# A nanobody against the nucleoid-associated protein BGO68_06330

The surface covered by this nanobody (VHH) consisted of one face of a helix, together with the loops and short stretches of strand beside it. It belonged to the nucleoid-associated protein BGO68_06330 from Amoebophilaceae, and the sequence used may be a single domain of that protein.

Target sequence: MKDFMQMLSQVKEAQAKIQEVQQKVAQLQATGESGAGLVQVTVNGNKKILHIQIDPSIIQADEQQTLQDLIVAAVNMAMQRVDAKIKEMVQAHTAGVLGNLPVDLLL

Starting nanobody: EVQLQASGGGLVQAGGSLRLSCAASRSISDFAFIGWYRQAPGKQRELVASIFRDGRTNYPDSVKGRFAISRDNAENTVYLQMNSLKPEDTAVYYCNTQDGFGRDFWGQGTQVTVSS

In silico complex, binder last:
């Protein structure tokens, strides 16, 4: 009985901590850029694209391939940067409790 | 993985010219963006020339008309021709490229010193 109640309390505490981490992950943001800043992309910890800024100098019909390449590069950089922030934040808030769980499993 | 090797720096008098080279360990036709940056002591790194996959080039006003970026896809090399050099062009010059996965690659710098 005592061991069962202690196990239920530990599960409840783990659930609360997971929810806290998920809320903090959702608030993380990262920006990727390409072409020395001509394209900038901001994403959040839920992998949603929040903003794309494109310098008007590359918005021309005969430069479509260049624009597409820069957008792809900026999006991918933003995603890699937010992944790094998620891993750092999860490790800092779960050090020793969850071990080396893949960040993908927590989200 | 891309390795970049920048070279061609040195000491030159004001009004002179230098040509910097940046050799890449693989094909440069794969990169969306290739740039030359410089960093003077105590200053932030700044872009001085860029070239895109489609061959378009960009320069800041501080070097426009004096610097020219070009590339030789057969040699996997990007060049920076610097003409009419001024003492304020004194800096360490770096080449940079960005792949389609959002990764930045930097070469080691080459020192350019312009004496008055």

All structures and binding changes here came from a computational model, and none was measured. Residues are numbered sequentially along each chain, not by an antibody scheme. In each round a script made one or two mutations in the running best, and the variant replaced it only if predicted to bind better.

## CDR3 and the target helix

Round 1 made G100L in the binder's CDR3. The starting design had no reliably predicted position on the target, so G100 had no contacts to assign. In simulations of the complex, the G100L variant was predicted to bind far more favorably, and it became the running best. L100 packed against target D69 and V72, and its backbone formed a hydrogen bond with N76. Leucine probably supplied a nonpolar anchor on the helix, while also making the loop less flexible than glycine had.

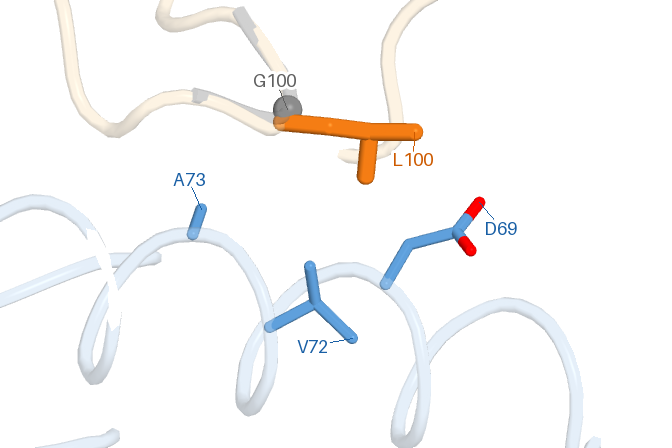
G100L beside target D69, V72 and A73, with the old side chain in gray, the new one in orange and target residues in blue. In every panel, a dashed line is a polar contact in that particular model; the description keeps to bonds found in a majority of the models.

Round 2 tried F101H next door, where the phenylalanine only grazed target A73, N76, M77 and Q80. With F101H, the binder was predicted to grip the target about the same, and F101 stayed. H101 formed a hydrogen bond to Q80 through its backbone. Such a bond needs no particular side chain, and the phenyl ring had apparently contributed little.

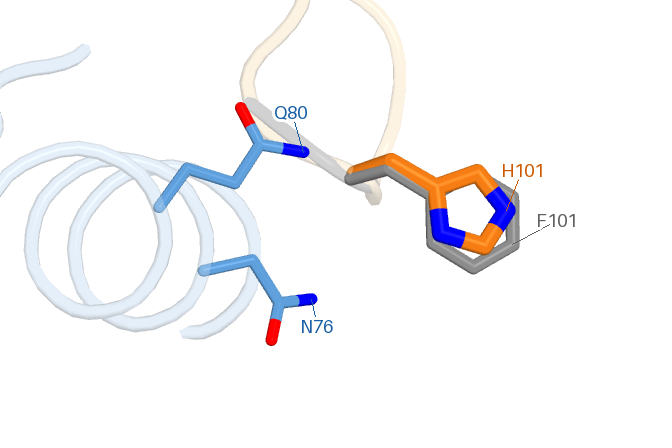
F101H with target N76 and Q80.

## Target D69 and the helix around it

Round 3 made R53T in CDR2, replacing an arginine that formed a salt bridge with target D69. Swapped into the running best, R53T severely impaired predicted binding and was dropped. The model could no longer place the binder with confidence. Threonine is short and uncharged, so the lost ion pair was the likely cause.

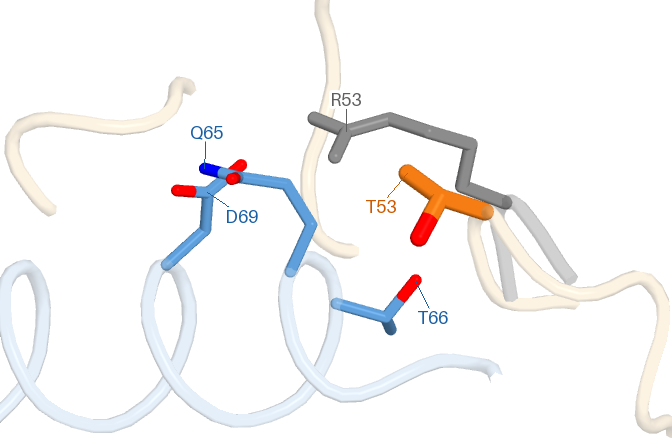
R53T with target Q65, T66 and D69.

Round 4 combined D99I and G102F in CDR3. Binder D99 lightly touched target A73, and G102 lay just within reach of A73, N76 and M77. The double variant was computed to bind far less favorably than the running best, and no dependable complex emerged. A phenyl ring may not have fitted so near the helix, or the loop may have needed its aspartate. The pair could not separate these explanations.

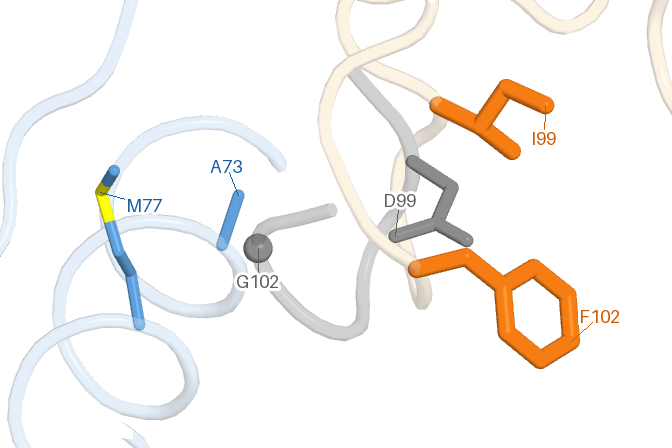
D99I and G102F with target A73 and M77.

Round 5 returned to binder R53 and its salt bridge with target D69, this time with R53P. The binder was predicted to grip the target far worse, and its placement was again uncertain. Proline constrains the backbone, but threonine had fared similarly, so the missing long, positive side chain was the simpler explanation.

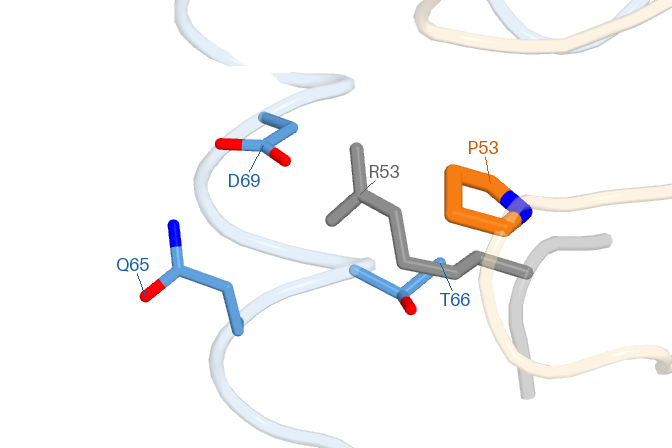
R53P with target Q65, T66 and D69.

Round 6 paired R53Q with L100Y. The arginine bridged to target D69, while the leucine packed on D69 and V72 and made a backbone hydrogen bond to N76. Together the mutations sharply weakened modelled binding and left no trustworthy pose. Glutamine keeps some of arginine's reach without its charge, and tyrosine is bulkier and more polar than leucine. Either could have been responsible.

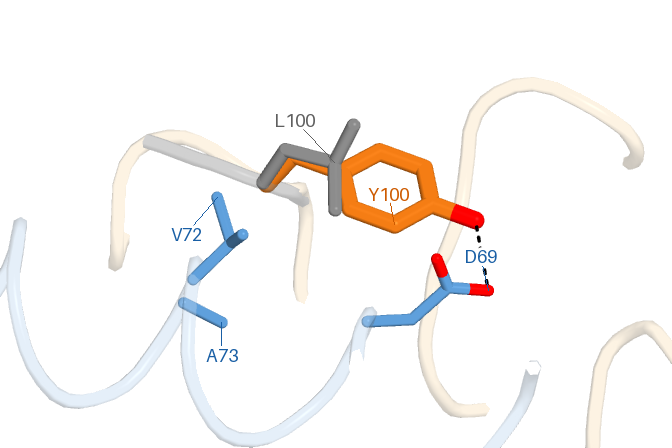
L100Y with target D69, V72 and A73.

Round 7 combined A32S in CDR1 with D99F in CDR3. Binder A32 packed against target L70, and D99 only brushed A73. In simulations, this variant was predicted to bind far less favorably and found no settled position. Serine added a hydroxyl at a nonpolar contact, which may have been costly. This was also the second setback involving a hydrophobic replacement for D99, though neither had tested it alone.

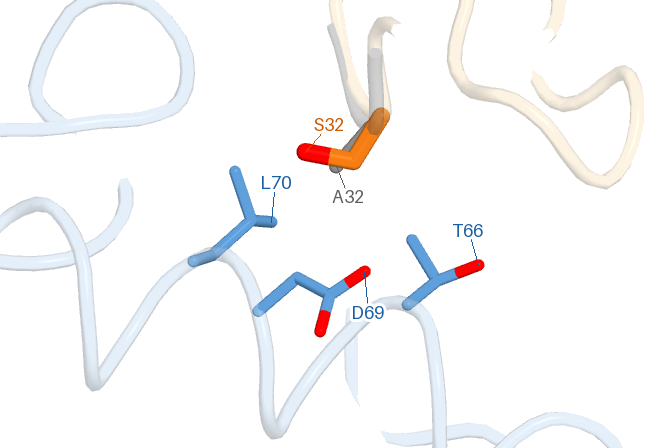
A32S with target T66, D69 and L70.

## The patch around target G35 and L70

Round 8 made F33Y in CDR1, where the phenylalanine rested on target G35 and A36. With F33Y, the computed grip was about the same, so F33 was retained. Y33 packed on the same two residues. Glycine and alanine leave a fairly flat surface, which probably suited either ring, and the hydroxyl found no evident use.

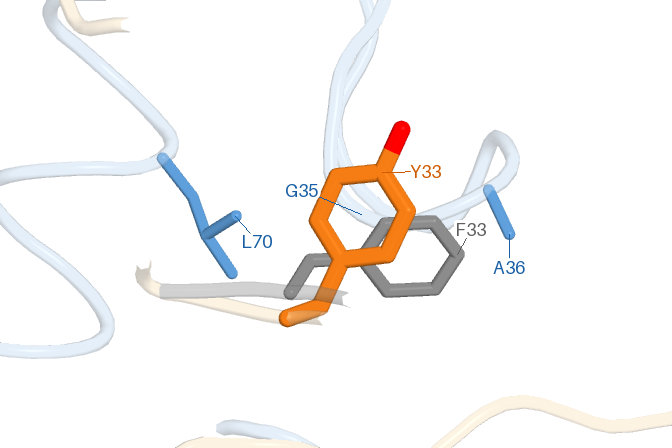
F33Y with target G35, A36 and L70.

Round 9 tested A32L, enlarging the alanine that packed on target L70. Introduced into the running best, it impaired predicted binding and was not kept. L32 packed on both D69 and L70, and binder D54 gained a hydrogen bond to target T66. These added contacts did not explain the decline, though leucine's shape may have been awkward in this space.

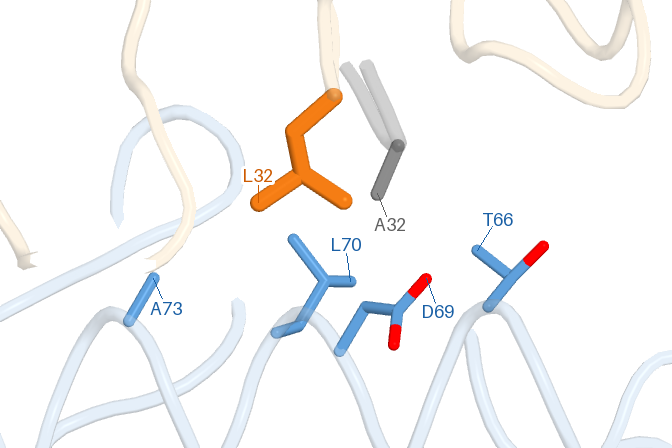
A32L with target T66, D69, L70 and A73.

Round 10 made F52N in CDR2. The phenylalanine packed against target G35, L38, I58 and L70, a largely nonpolar patch. The F52N variant was predicted to bind less favorably and was set aside. N52 packed only on T66, binder A32 shifted from L70 to D69, and D54 lost its packing on target E63. Binder R56 gained a salt bridge to E63, and Q98 a hydrogen bond to the target's G35 backbone. These polar gains apparently could not replace a ring covering hydrophobic side chains.

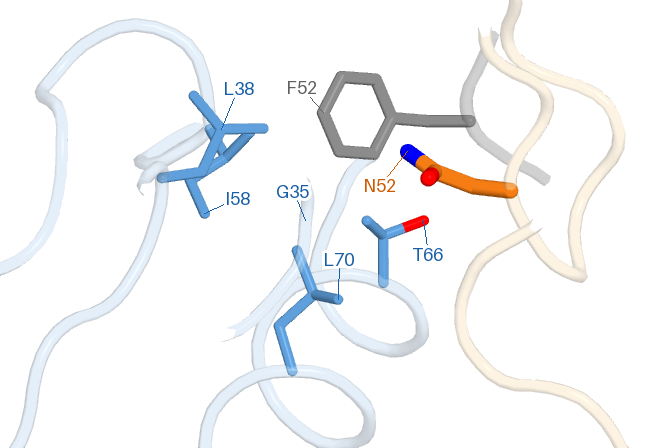
F52N with target G35, L38, I58, T66 and L70.

## The CDR3 and CDR1 contacts

Round 11 tried R103F, at a CDR3 position with no persistent target contact. With R103F, the binder was expected to grip about as well as before, and R103 stayed. F103 packed on target Q80. Elsewhere, binder D54 traded packing on E63 for a hydrogen bond to T66, and R56 packed and formed a salt bridge with E63. Binder A32 lost its packing on L70, as did F52 on G35. The gains and losses may simply have cancelled.

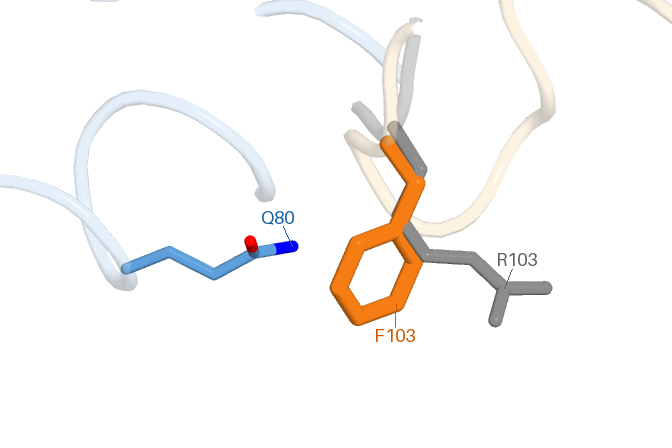
R103F with target Q80.

Round 12 combined L100V and G102S. Binder L100 packed on target D69 and V72 and hydrogen-bonded to N76 through its backbone, while G102 skimmed A73, N76 and M77. Placed in the running best, the pair greatly impaired computed binding, and the model lost confidence in the pose. Valine might have been too short for leucine's role, or serine might have crowded the helix.

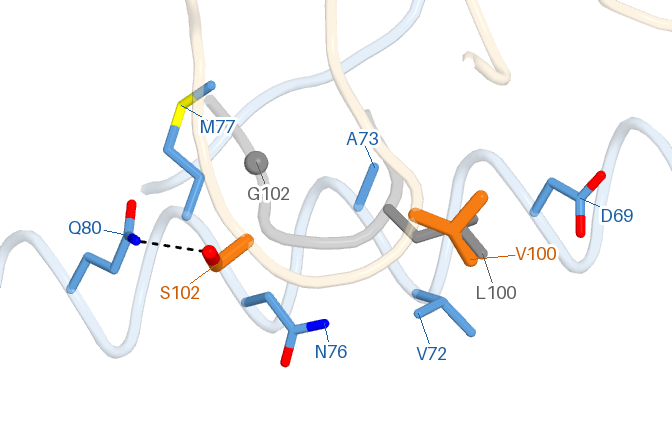
L100V and G102S with target D69, V72, A73, N76, M77 and Q80.

Round 13 made A32S and F33N, replacing the CDR1 residues that packed on target L70 and on G35 and A36, respectively. In simulations, the variant's predicted binding was far less favorable. S32 now lay against D69 and N33 against L70. CDR2 contacts shifted too: F52 left target G35, D54 left E63, and R56 lost a hydrogen bond to the S57 backbone. New contacts from binder R53 to D69, D54 to T66 and R56 to E63 did not compensate. Two polar side chains probably suited this nonpolar surface poorly, though their shares were unknown.

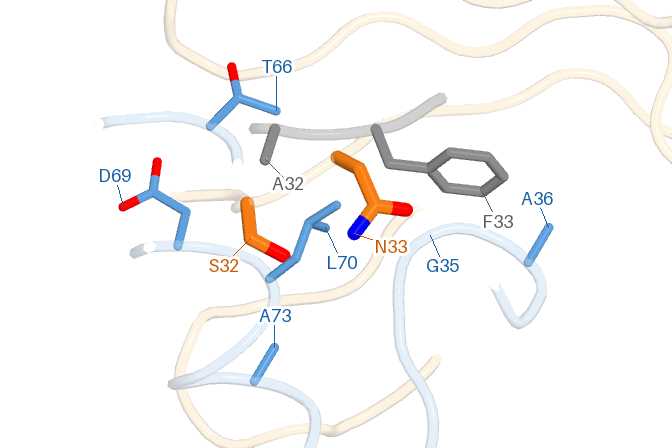
A32S and F33N with target G35, A36, T66, D69, L70 and A73.

Round 14 tested G102S alone, at the glycine lying lightly against target A73, N76 and M77. The predicted grip was far worse, with no reliable pose. Even a small side chain was thus disruptive, perhaps because space was tight or the loop needed backbone angles that favor glycine. G102S was enough to account for round 12, leaving the effect of L100V unresolved.

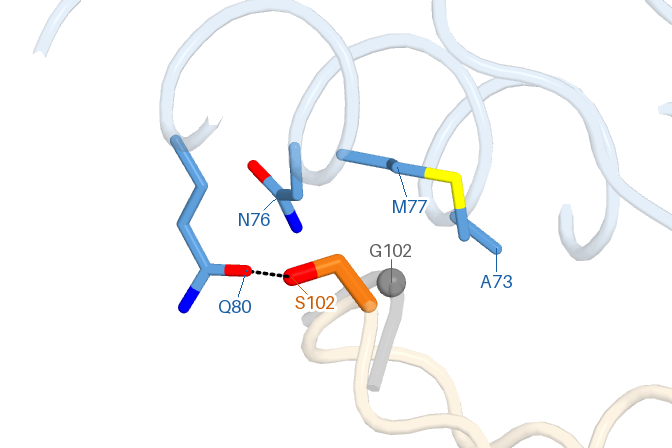
G102S with target A73, N76, M77 and Q80.

## The loop around target E63

Round 15 made N58K in CDR2, where the asparagine made only glancing contact with target L38. Swapped into the running best, N58K boosted predicted binding and was carried forward. K58 formed a salt bridge with target E63. Binder D54 gained a hydrogen bond to T66, R56 packed on E63, and Q98 bonded to the G35 backbone. Packing was lost between binder A32 and L70, F52 and G35, and D54 and E63. Most of these shifts had also appeared in round 11 without benefit, so lysine's reach to the acidic loop was the likeliest source of the gain.

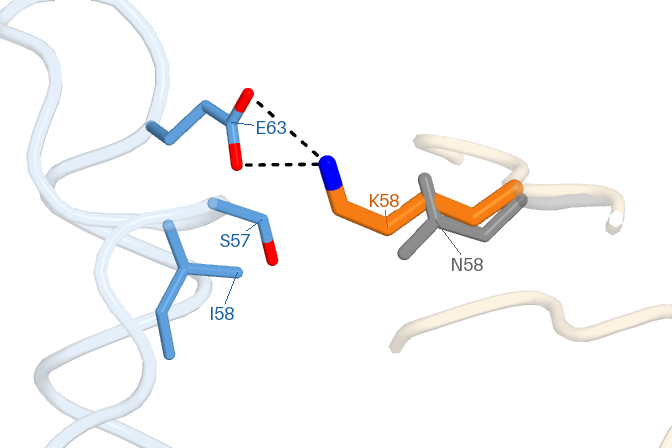
N58K with target S57, I58 and E63.

## Along the helix toward target M77

Round 16 paired L100H with G102R. Binder L100 still packed on target D69 and V72 with its backbone bonded to N76, and G102 grazed A73, N76, M77 and Q80. The variant was computed to bind far less favorably than the new running best. H100 held no lasting contact, R102 just reached M77, and binder Q98 lost its bond to the target's G35 backbone. CDR3 seemed to have loosened from the target, consistent with losing the leucine anchor, the glycine, or both.

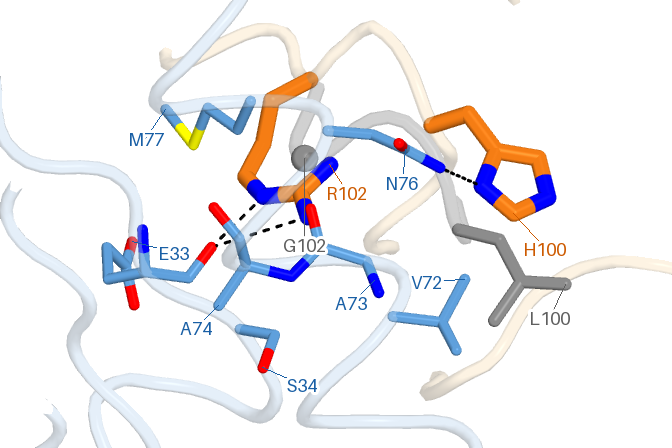
L100H and G102R with target E33, S34, V72, A73, N76 and M77.

Round 17 combined F33L and R103H. Binder F33 covered target G35 and A36, and R103 now lightly touched Q80. With both mutations, the modelled grip was worse, and neither was kept. L33 packed only on G35, while H103 hydrogen-bonded to Q80. Since tyrosine had been tolerated at 33, losing the flat ring was a plausible cause, but it was not isolated.

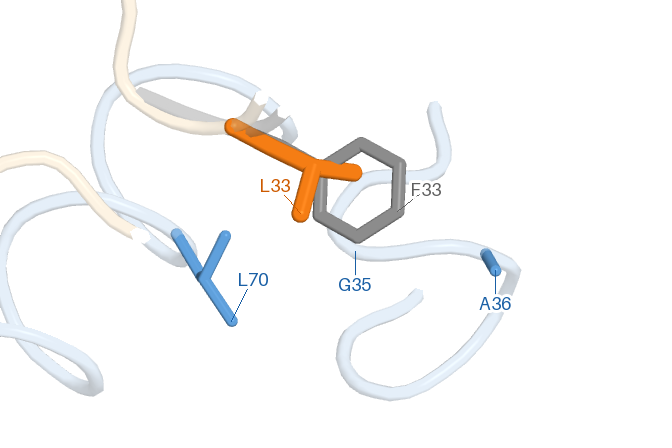
F33L with target G35, A36 and L70.

Round 18 made A32I and D104L. Binder A32 by now packed on target D69, and D104 in CDR3 only brushed M77. Swapped in together, the mutations boosted predicted binding, and both joined the running best. I32 packed on D69 and A73, and L104 on M77, while binder L100 gave up its packing on D69. Leucine is a more natural partner for methionine than aspartate is, and isoleucine may have fitted the helix better than leucine had at 32. Neither mutation could be credited alone.

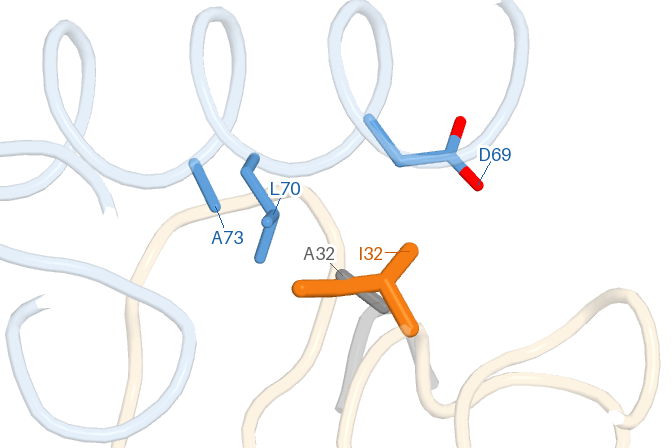
A32I with target D69, L70 and A73.

## Target D62 and Q80

Round 19 combined R56L and F101G. Binder R56 packed on target D62 and E63, forming both a salt bridge with D62 and a hydrogen bond to its backbone. F101 bonded to Q80 through its own backbone. In simulations, the variant was predicted to bind about as favorably as the running best, which stayed unchanged. L56 packed on E63 and T66, and G101 kept the Q80 bond. The D62 salt bridge and the phenyl ring both looked dispensable, although opposing effects could have cancelled.

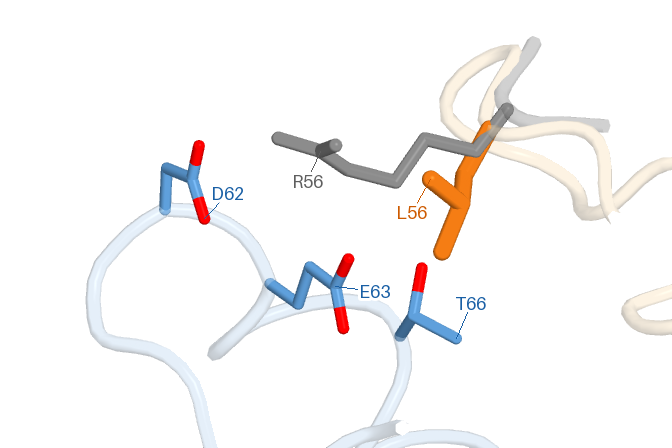
R56L with target D62, E63 and T66.

## The whole interface

The best design overall came from round 18 and carried A32I, N58K, G100L and D104L. It had a confidently modelled interface and was predicted to bind far better than the start.

Final nanobody: EVQLQASGGGLVQAGGSLRLSCAASRSISDFIFIGWYRQAPGKQRELVASIFRDGRTKYPDSVKGRFAISRDNAENTVYLQMNSLKPEDTAVYYCNTQDLFGRLFWGQGTQVTVSS

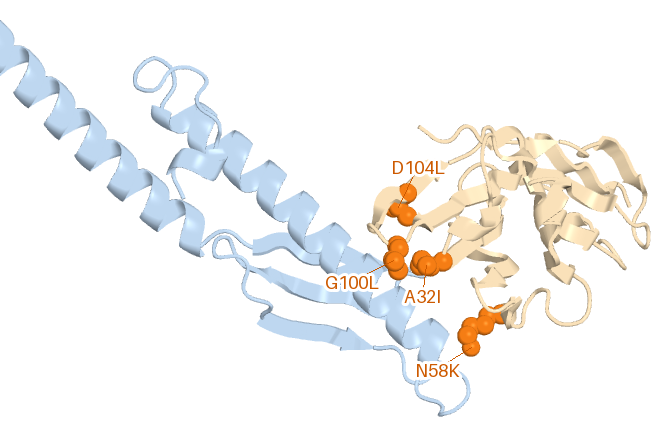
The whole final complex, with the target in pale blue, the binder in pale orange and the side chains that differ from the start as orange spheres.

The predictions favored positive charge facing the target's acidic residues: binder R53 against D69, and K58 against E63. Binder D54 added a hydrogen bond to T66, and Q98 bonded to the target backbone at E33 and G35. Binder positions 56, 101 and 103 appeared more tolerant.

On the nonpolar surface, they favored an aromatic ring at binder 52, over target L38, T66 and L70, and phenylalanine or tyrosine at 33, over G35 and A36. Along the helix they favored L100 on target V72 and, as a pair, I32 on D69 and A73 with L104 on M77, while 102 remained glycine.

The changes to avoid, by these predictions, were removing the charge of R53, adding a side chain at 102, placing leucine at 32, and putting a small polar residue at 52 or at 32 and 33 together. Replacing D99 or L100 also looked risky, though both were only ever changed alongside another mutation.